Nanobody edits against an ArpU family transcriptional regulator

The target is an ArpU family transcriptional regulator from Ligilactobacillus saerimneri, or possibly one domain of it. Its binding site is a largely helical surface that mixes arginines with leucines and a tryptophan.

Target sequence: MGILGFRQVDQKATAKKVRKFFDDDFMLCVRKMNRRPQDLKSPQYDPQPKGNTIGNSSEEAIIEHIDLEEVYRAVAVAIRNCSRRSNLILVGRYLDGIPDSIMQERLGLEHTHYGESKNWALNEFADRVQAQLPSLDLHVYK

Starting nanobody (VHH): QVQLVESGGGLVQVGGSLRLSCVVSGSTSSRDLIGWYRQAPGKRREMVADIDDIGQTMYAGSVKGRFTISRDNAKKTSYLQMNNVKPEDTGVYYCRLLDYDSYWGQGTQVTVSS

The two are predicted to dock like this:
Amino acid sequence: MGILGFRQVDQKATAKKVRKFFDDDFMLCVRKMNRRPQDLKSPQYDPQPKGNTIGNSSEEAIIEHIDLEEVYRAVAVAIRNCSRRSNLILVGRYLDGIPDSIMQERLGLEHTHYGESKNWALNEFADRVQAQLPSLDLHVYK
Amino acid sequence: QVQLVESGGGLVQVGGSLRLSCVVSGSTSSRDLIGWYRQAPGKRREMVADIDDIGQTMYAGSVKGRFTISRDNAKKTSYLQMNNVKPEDTGVYYCRLLDYDSYWGQGTQVTVSS
Repeated sequence: MGILGFRQVDQKATAKKVRKFFDDDFMLCVRKMNRRPQDLKSPQYDPQPKGNTIGNSSEEAIIEHIDLEEVYRAVAVAIRNCSRRSNLILVGRYLDGIPDSIMQERLGLEHTHYGESKNWALNEFADRVQAQLPSLDLHVYK
Repeated sequence: QVQLVESGGGLVQVGGSLRLSCVVSGSTSSRDLIGWYRQAPGKRREMVADIDDIGQTMYAGSVKGRFTISRDNAKKTSYLQMNNVKPEDTGVYYCRLLDYDSYWGQGTQVTVSS
């Protein structure tokens, strides 16, 4: 329990839920938008202004697309705002599809330290993605 | 054309201290991961410590509590303070800067005399 009164998080369980999110829900999201995970790296999801979001119109068909776009944007912003170590892990593993063994070699970390860094990255992502889209809470609480 | 130059290596007695420096030139990124790695003869290169753009650090278990990594962004320099050195700390120490590309220095030899 921190001074700000936030609920206690089971970090290991949260990391597991975030991994499942990337493997299942996010992959489905990008497929339904006719995109790829790598497309989050494109300049259009850079923090620079690009104009209004998709779905500013009142059409009902666009309402479902807006929801997917909000998830996609929240993921993009959350990954971008992570610390550099977390960002490198998340981009490599979940956007570029690089296996953990190769990511471990790339970072030069022994097995246990790579696992700790990845767990940290997944928990940081959970915090940041919820800040971007409060309905997307990937935490598992104690 | 990013360049990393290590300095401060040399001979140090067991239990002594040594500070390594890594000066980065040519980089304009403020969102980098700066690390120190070492390689002993006949062994693989291993991470010693790293520090990211917001100051979060990580240490190998073998050096935790003895080594301290820091960075001075104004001087574009990373430091590795090595205290209470052991014979196992002998090796070539490399500075690394990881952005989307990985850049390595030439390395600096640290030799711990028993």

Numbering is sequential along each chain and follows no antibody scheme. The site comprises target residues R80 to R85, L88, R106 to E110, H113, S117 and W120. All structures and binding outcomes here come from computation, and none has been measured. Each step edits the binder's working design, the best one so far.

Step 1. R31→V + R96→E replaces arginines in CDR1 and CDR3. Binder R31 hydrogen-bonds to the backbone of target R80 and C82, and through its own backbone to target R84, while binder R96 bonds to the backbone of target R106. The result is a large predicted loss, and the starting design stays. The variant cannot be placed reliably on the target. Neither new side chain can donate arginine's hydrogen bonds, a plausible cause, though the two effects are not separated.

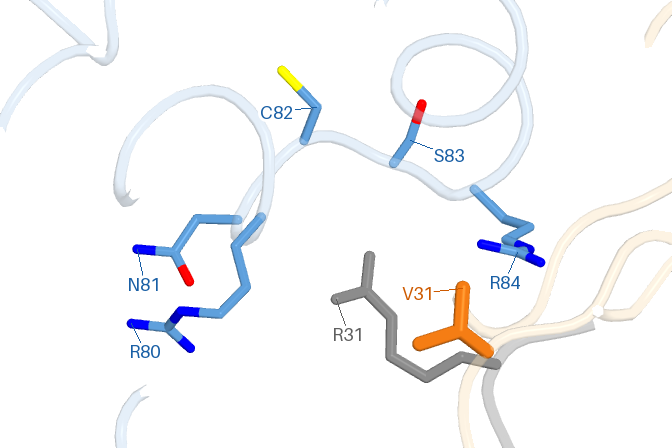
R31→V near target R80 to R84, with the variant overlaid on the earlier pose, the old side chain gray, the new one orange and target residues blue. Here and below, any dashes link polar atoms that lie close in one sampled model; only those that persist from model to model count as bonds in the text.

Step 2. D53→Q alters a CDR2 aspartate that hydrogen-bonds to the backbone of target R84. The edit is predicted to impair binding and is dropped. No dependable model of the complex results, but a longer, neutral side chain may fit this positively charged patch less well.

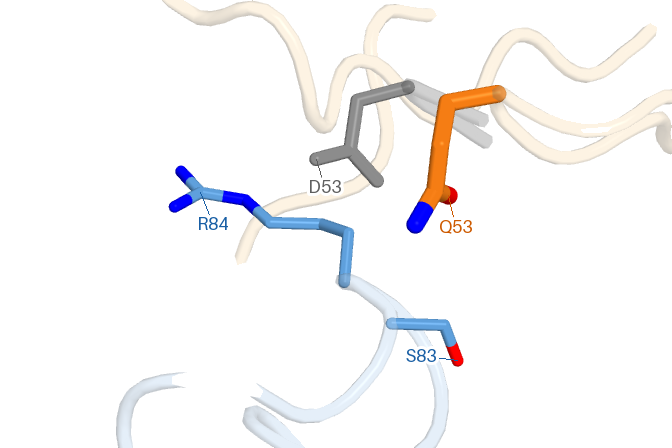
D53→Q beside target S83 and R84.

Step 3. D53→T exchanges the same aspartate, with its bond to the target R84 backbone, for a short, branched residue. This variant comes out far behind in the prediction and is set aside. Its binding geometry is also uncertain. Since long and short neutral replacements both lose, aspartate's charge or particular shape probably matters more than size alone.

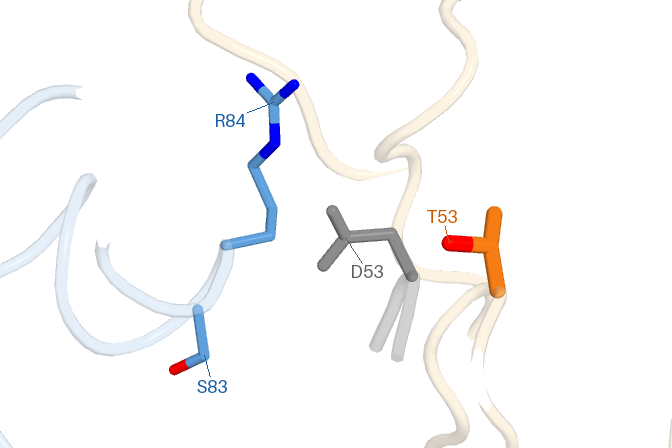
D53→T beside target S83 and R84.

Step 4. Q56→L + L98→N edits CDR2 and CDR3. Binder Q56 lies against target W120, hydrogen-bonds to it and makes a backbone bond to target R85, while binder L98 rests on target L88. Predicted binding is essentially unchanged, so the starting design remains. L56 keeps the backbone bond and the packing but not the hydrogen bond to W120, and N98 trades its L88 contact for a bond to the backbone of target L107. The changes may each be mild, or they may offset one another.

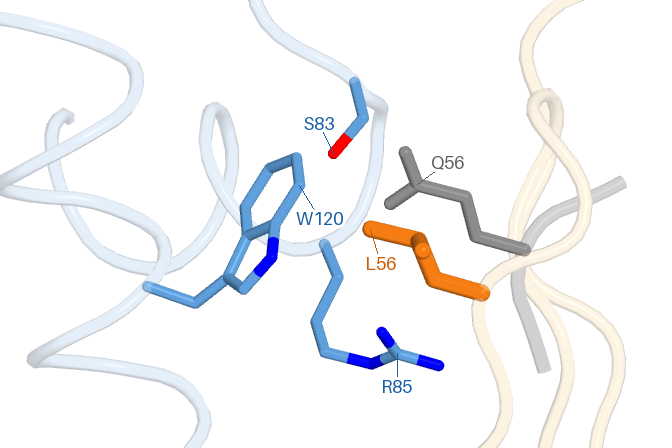
Q56→L with target S83, R85 and W120.

Step 5. L33→G + Y59→I removes a CDR1 side chain lying against target R84 and R85, and replaces a CDR2 tyrosine that only grazes target H113. The pair is expected to reduce affinity sharply and is not kept. The complex has no reliable arrangement. Glycine gives up packing and loosens the backbone, which makes it the likelier cause, although Y59→I may contribute.

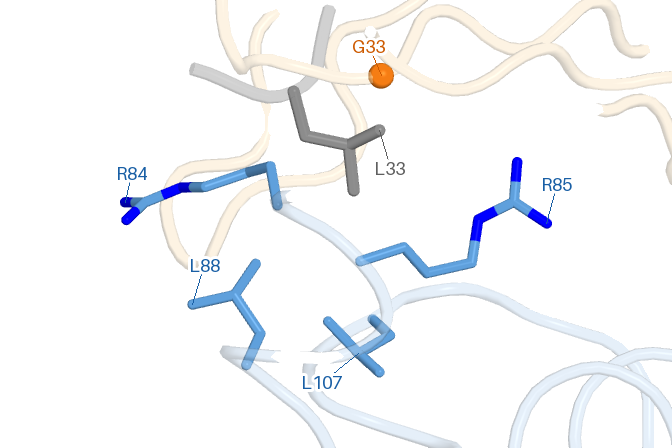
L33→G among target R84, R85, L88 and L107.

Step 6. D32→S changes a CDR1 aspartate in marginal contact with target R84. It gives a predicted gain and enters the working design. S32 is just as peripheral, but binder D53 now sits against target S83 and R84, and binder Y100 against target L88. The benefit therefore seems indirect, perhaps from the neighboring loops settling differently.

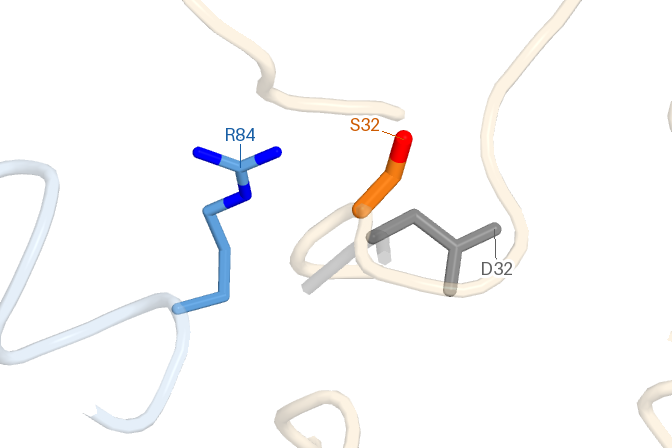
D32→S next to target R84.

Step 7. L98→F enlarges the CDR3 leucine that contacts target L88. The variant is expected to be a weaker binder, and leucine is retained. F98 reaches both L88 and L107 of the target, and binder L33 and M47 gain packing. However, binder D99 loses its salt bridge to target R84, and binder Y100 loses its hold on target N87 and L88. The ring may displace the rest of CDR3 at a cost that outweighs the added packing.

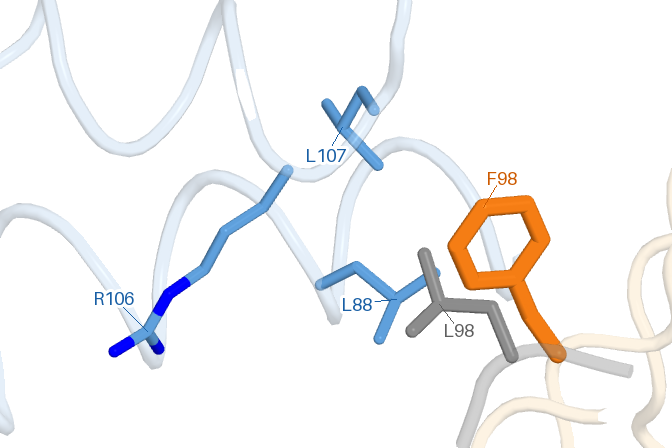
L98→F with target L88, R106 and L107.

Step 8. L33→T + Y59→L replaces binder L33, which now rests on target L88, and binder Y59, still at the fringe of target H113. A predicted loss follows, and neither edit is adopted. T33 contacts target R85 and bonds to its backbone, while L59 has no consistent partner. Contacts appear elsewhere with target H113 and S83, but binder Y37 and R96 lose their bonds to the backbone of target L107 and R106. This suggests that the binder shifts away from useful anchors.

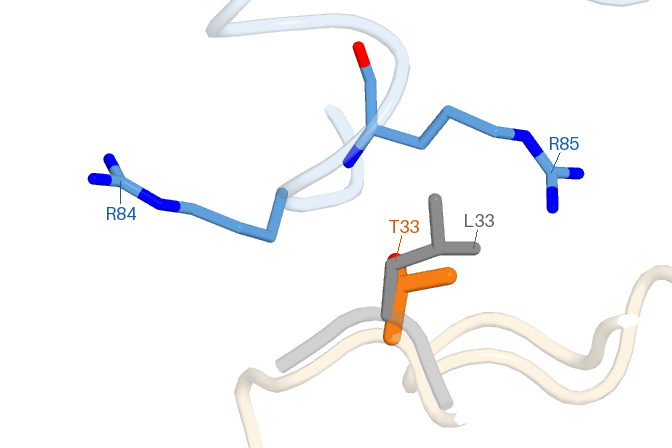
L33→T near target R84 and R85, with the old binder overlaid on the new pose.

Step 9. G55→E + Q56→K puts opposite charges side by side in CDR2, where G55 has no lasting target contact and Q56 at this stage simply lies against target W120. The pair is predicted to improve binding and is carried forward. K56 stays on W120 and restores the backbone bond to target R85, while E55 finds no regular partner. That bond does not require lysine, so a change in loop conformation is a possible reason, and neither edit can be credited alone.

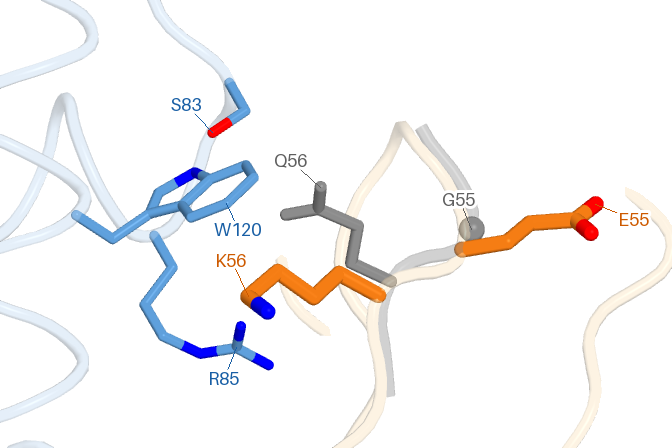
G55→E + Q56→K with target S83, R85 and W120.

Step 10. I51→D + M58→D makes two hydrophobic CDR2 residues acidic. I51 only brushes target R85, and M58 leans on target H113. The prediction puts the variant far behind, leaving the working design as it is. D58 forms a salt bridge with R85 and a hydrogen bond to H113, but D51 has no stable target contact, and binder D53 loses its packing against target S83 and R84. Position 51 usually faces the nanobody core, so a charge there may distort CDR2 despite the new bonds.

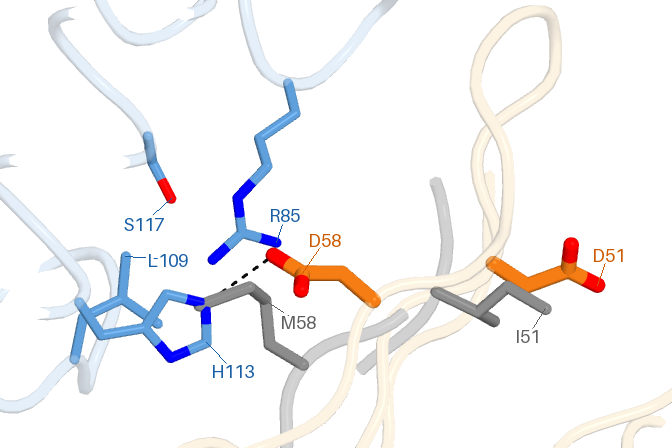
I51→D + M58→D with target R85, L109, H113 and S117.

Step 11. S32→Y places an aromatic ring where serine makes only glancing contact with target R84. The edit is expected to enhance affinity and joins the working design. Y32 itself hardly meets R84, but binder Y100 gains a hydrogen bond to that arginine. As in step 6, position 32 appears to act through other residues.

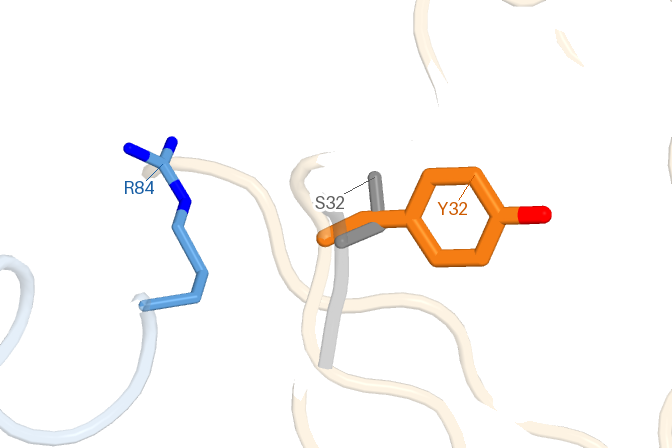
S32→Y next to target R84.

Step 12. Y100→D + S102→D adds negative charge to CDR3. Binder Y100 hydrogen-bonds to target R84 and N87 and lies against target R84, L88 and V91, whereas binder S102 has no persistent contact. The variant comes out ahead in the prediction and becomes the working design. D100 forms a salt bridge with R84 as binder D99 loses its own, and D102 stays clear of the target. Better charge complementarity may compensate for the lost ring, although the edits are not tested separately.

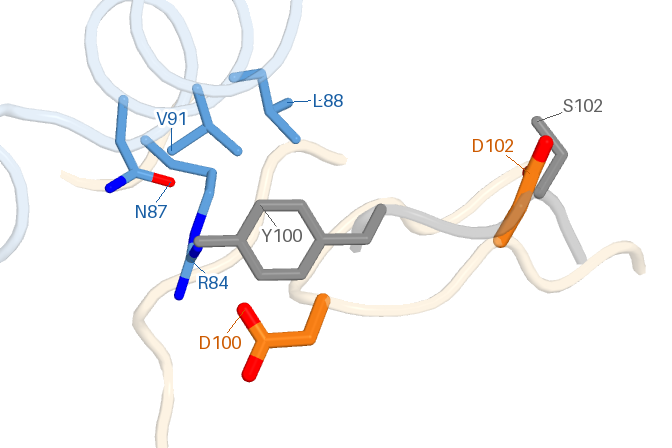
Y100→D + S102→D with target R84, N87, L88 and V91.

Step 13. R31→E + D53→N reverses one charge and removes another. Binder R31 bonds to the backbone of target R80 and C82 and, by its own backbone, to target R84. Binder D53 contacts target S83 and R84 and bonds to the R84 backbone. The pair is predicted to impair binding and is discarded. E31 keeps only its backbone bond, N53 holds R84 but leaves S83, and binder D100 loses its salt bridge. Glutamate cannot donate bonds to backbone carbonyls, which may explain part of the loss.

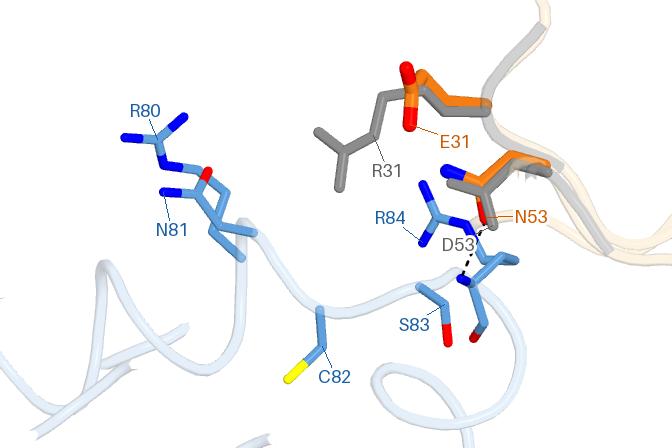
R31→E + D53→N along target R80 to R84.

Step 14. K56→Q reverts the lysine that rests on target W120 and bonds through its backbone to target R85. The prediction is about level, and K56 stays. Q56 keeps both contacts and adds a hydrogen bond to W120. A positive charge thus seems unnecessary here, which raises the possibility that E55 contributes to the gain in step 9.

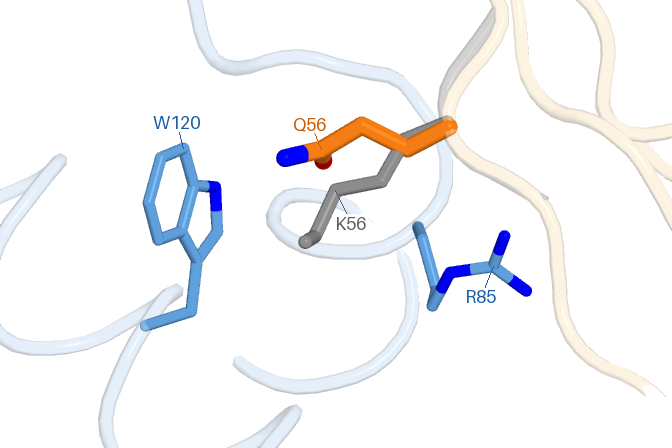
K56→Q with target R85 and W120.

Step 15. D53→T recurs in the current working design, where the aspartate sits against target S83 and R84 and bonds to the R84 backbone. The predicted loss is again large, and D53 is retained. No trustworthy placement emerges. The repeat suggests that the intervening edits do not relieve the dependence on this aspartate.

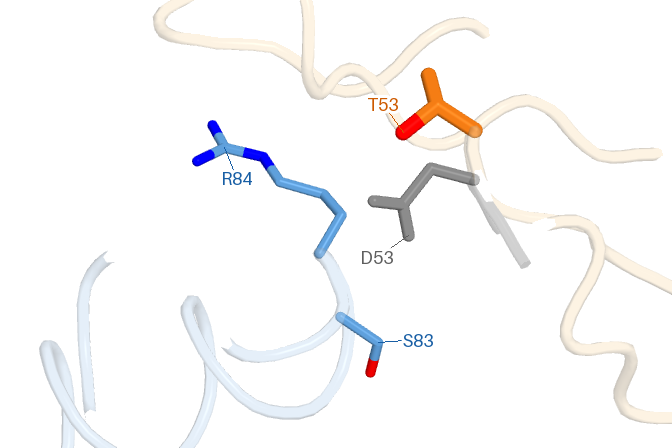
D53→T with target S83 and R84.

Step 16. D50→E + I54→D lengthens a CDR2 acid that forms a salt bridge with target R85, and replaces an isoleucine lying against target S83 and W120. The variant is expected to be a much weaker binder and is not pursued. E50 preserves the salt bridge, but D54 leaves W120 and scarcely reaches S83. Although binder D52 gains hydrogen bonds, binder R31, L33 and M47 lose contacts with target R84, L88 and G108, respectively. Lost hydrophobic cover on W120 and displacement by the longer acid are both plausible causes.

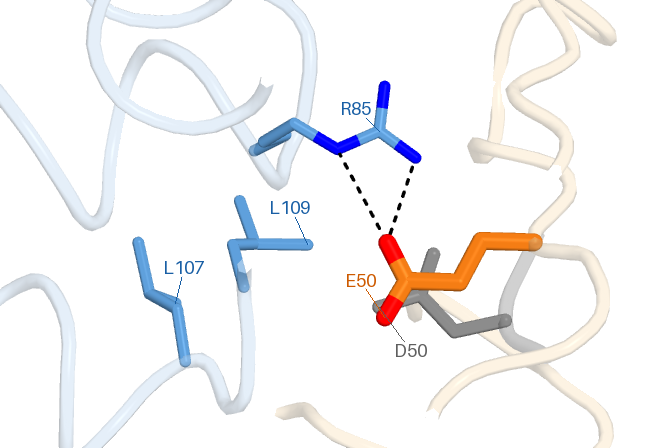
D50→E with target R85, L107 and L109.

Step 17. L33→R puts a long, basic side chain in place of the leucine resting on target L88. This is expected to reduce affinity greatly, and leucine stays. The variant's position on the target is unresolved. Crowding and repulsion near target R84 and R85 are likely, and all the replacements tried here give up leucine's hydrophobic fit.

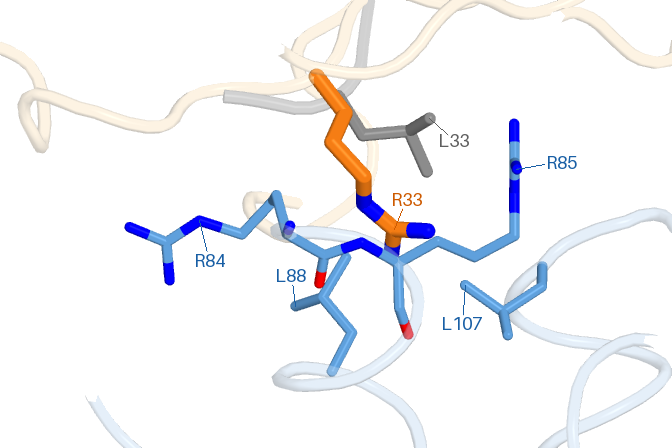
L33→R among target R84, R85, L88 and L107, with the variant overlaid on the earlier pose.

The best design overall is the one from step 12, carrying D32→Y + G55→E + Q56→K + Y100→D + S102→D. It comes out far ahead of the start in the prediction, and its interface is modelled with confidence.

Final sequence: QVQLVESGGGLVQVGGSLRLSCVVSGSTSSRYLIGWYRQAPGKRREMVADIDDIEKTMYAGSVKGRFTISRDNAKKTSYLQMNNVKPEDTGVYYCRLLDDDDYWGQGTQVTVSS

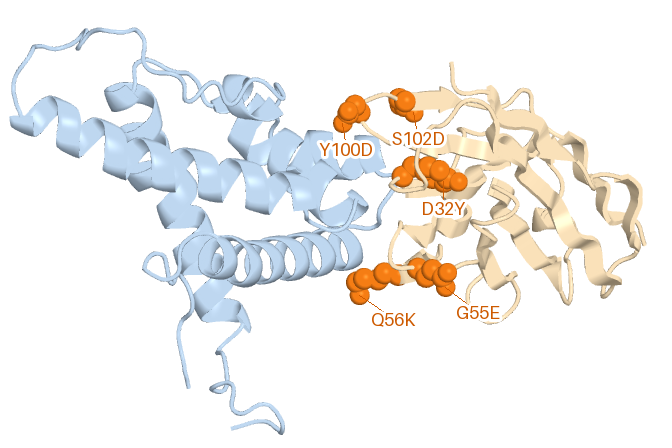
The final complex, with the target pale blue, the binder pale orange and side chains that differ from the start as orange spheres.

The predictions favor a binder that meets the target's central arginines with short acidic side chains: D50 and D52 at target R85, and D53 and D100 at target R84. The evidence is clearest for D53, where both single replacements lose. The target backbone is held by hydrogen-bond donors, namely binder R31 at R80 and C82, binder Y37 at L107 and binder R96 at R106.

Around these bonds, the favored design uses medium-sized hydrophobic residues: L33 and L98 on target L88, I54 on target W120, and M58 on target L109 and H113. Binder position 56 accepts lysine or glutamine against W120. At position 32, serine and then tyrosine improve on aspartate in the predictions, with little direct contact.

The predictions disfavor arginine at binder position 33, phenylalanine at 98 and neutral replacements at 53. Paired edits also caution against removing R31 or shrinking L33. Negative charge is not favored everywhere on this arginine-rich site, since variants that put acids in place of binder R31, R96, I51, I54 or M58 all come out behind.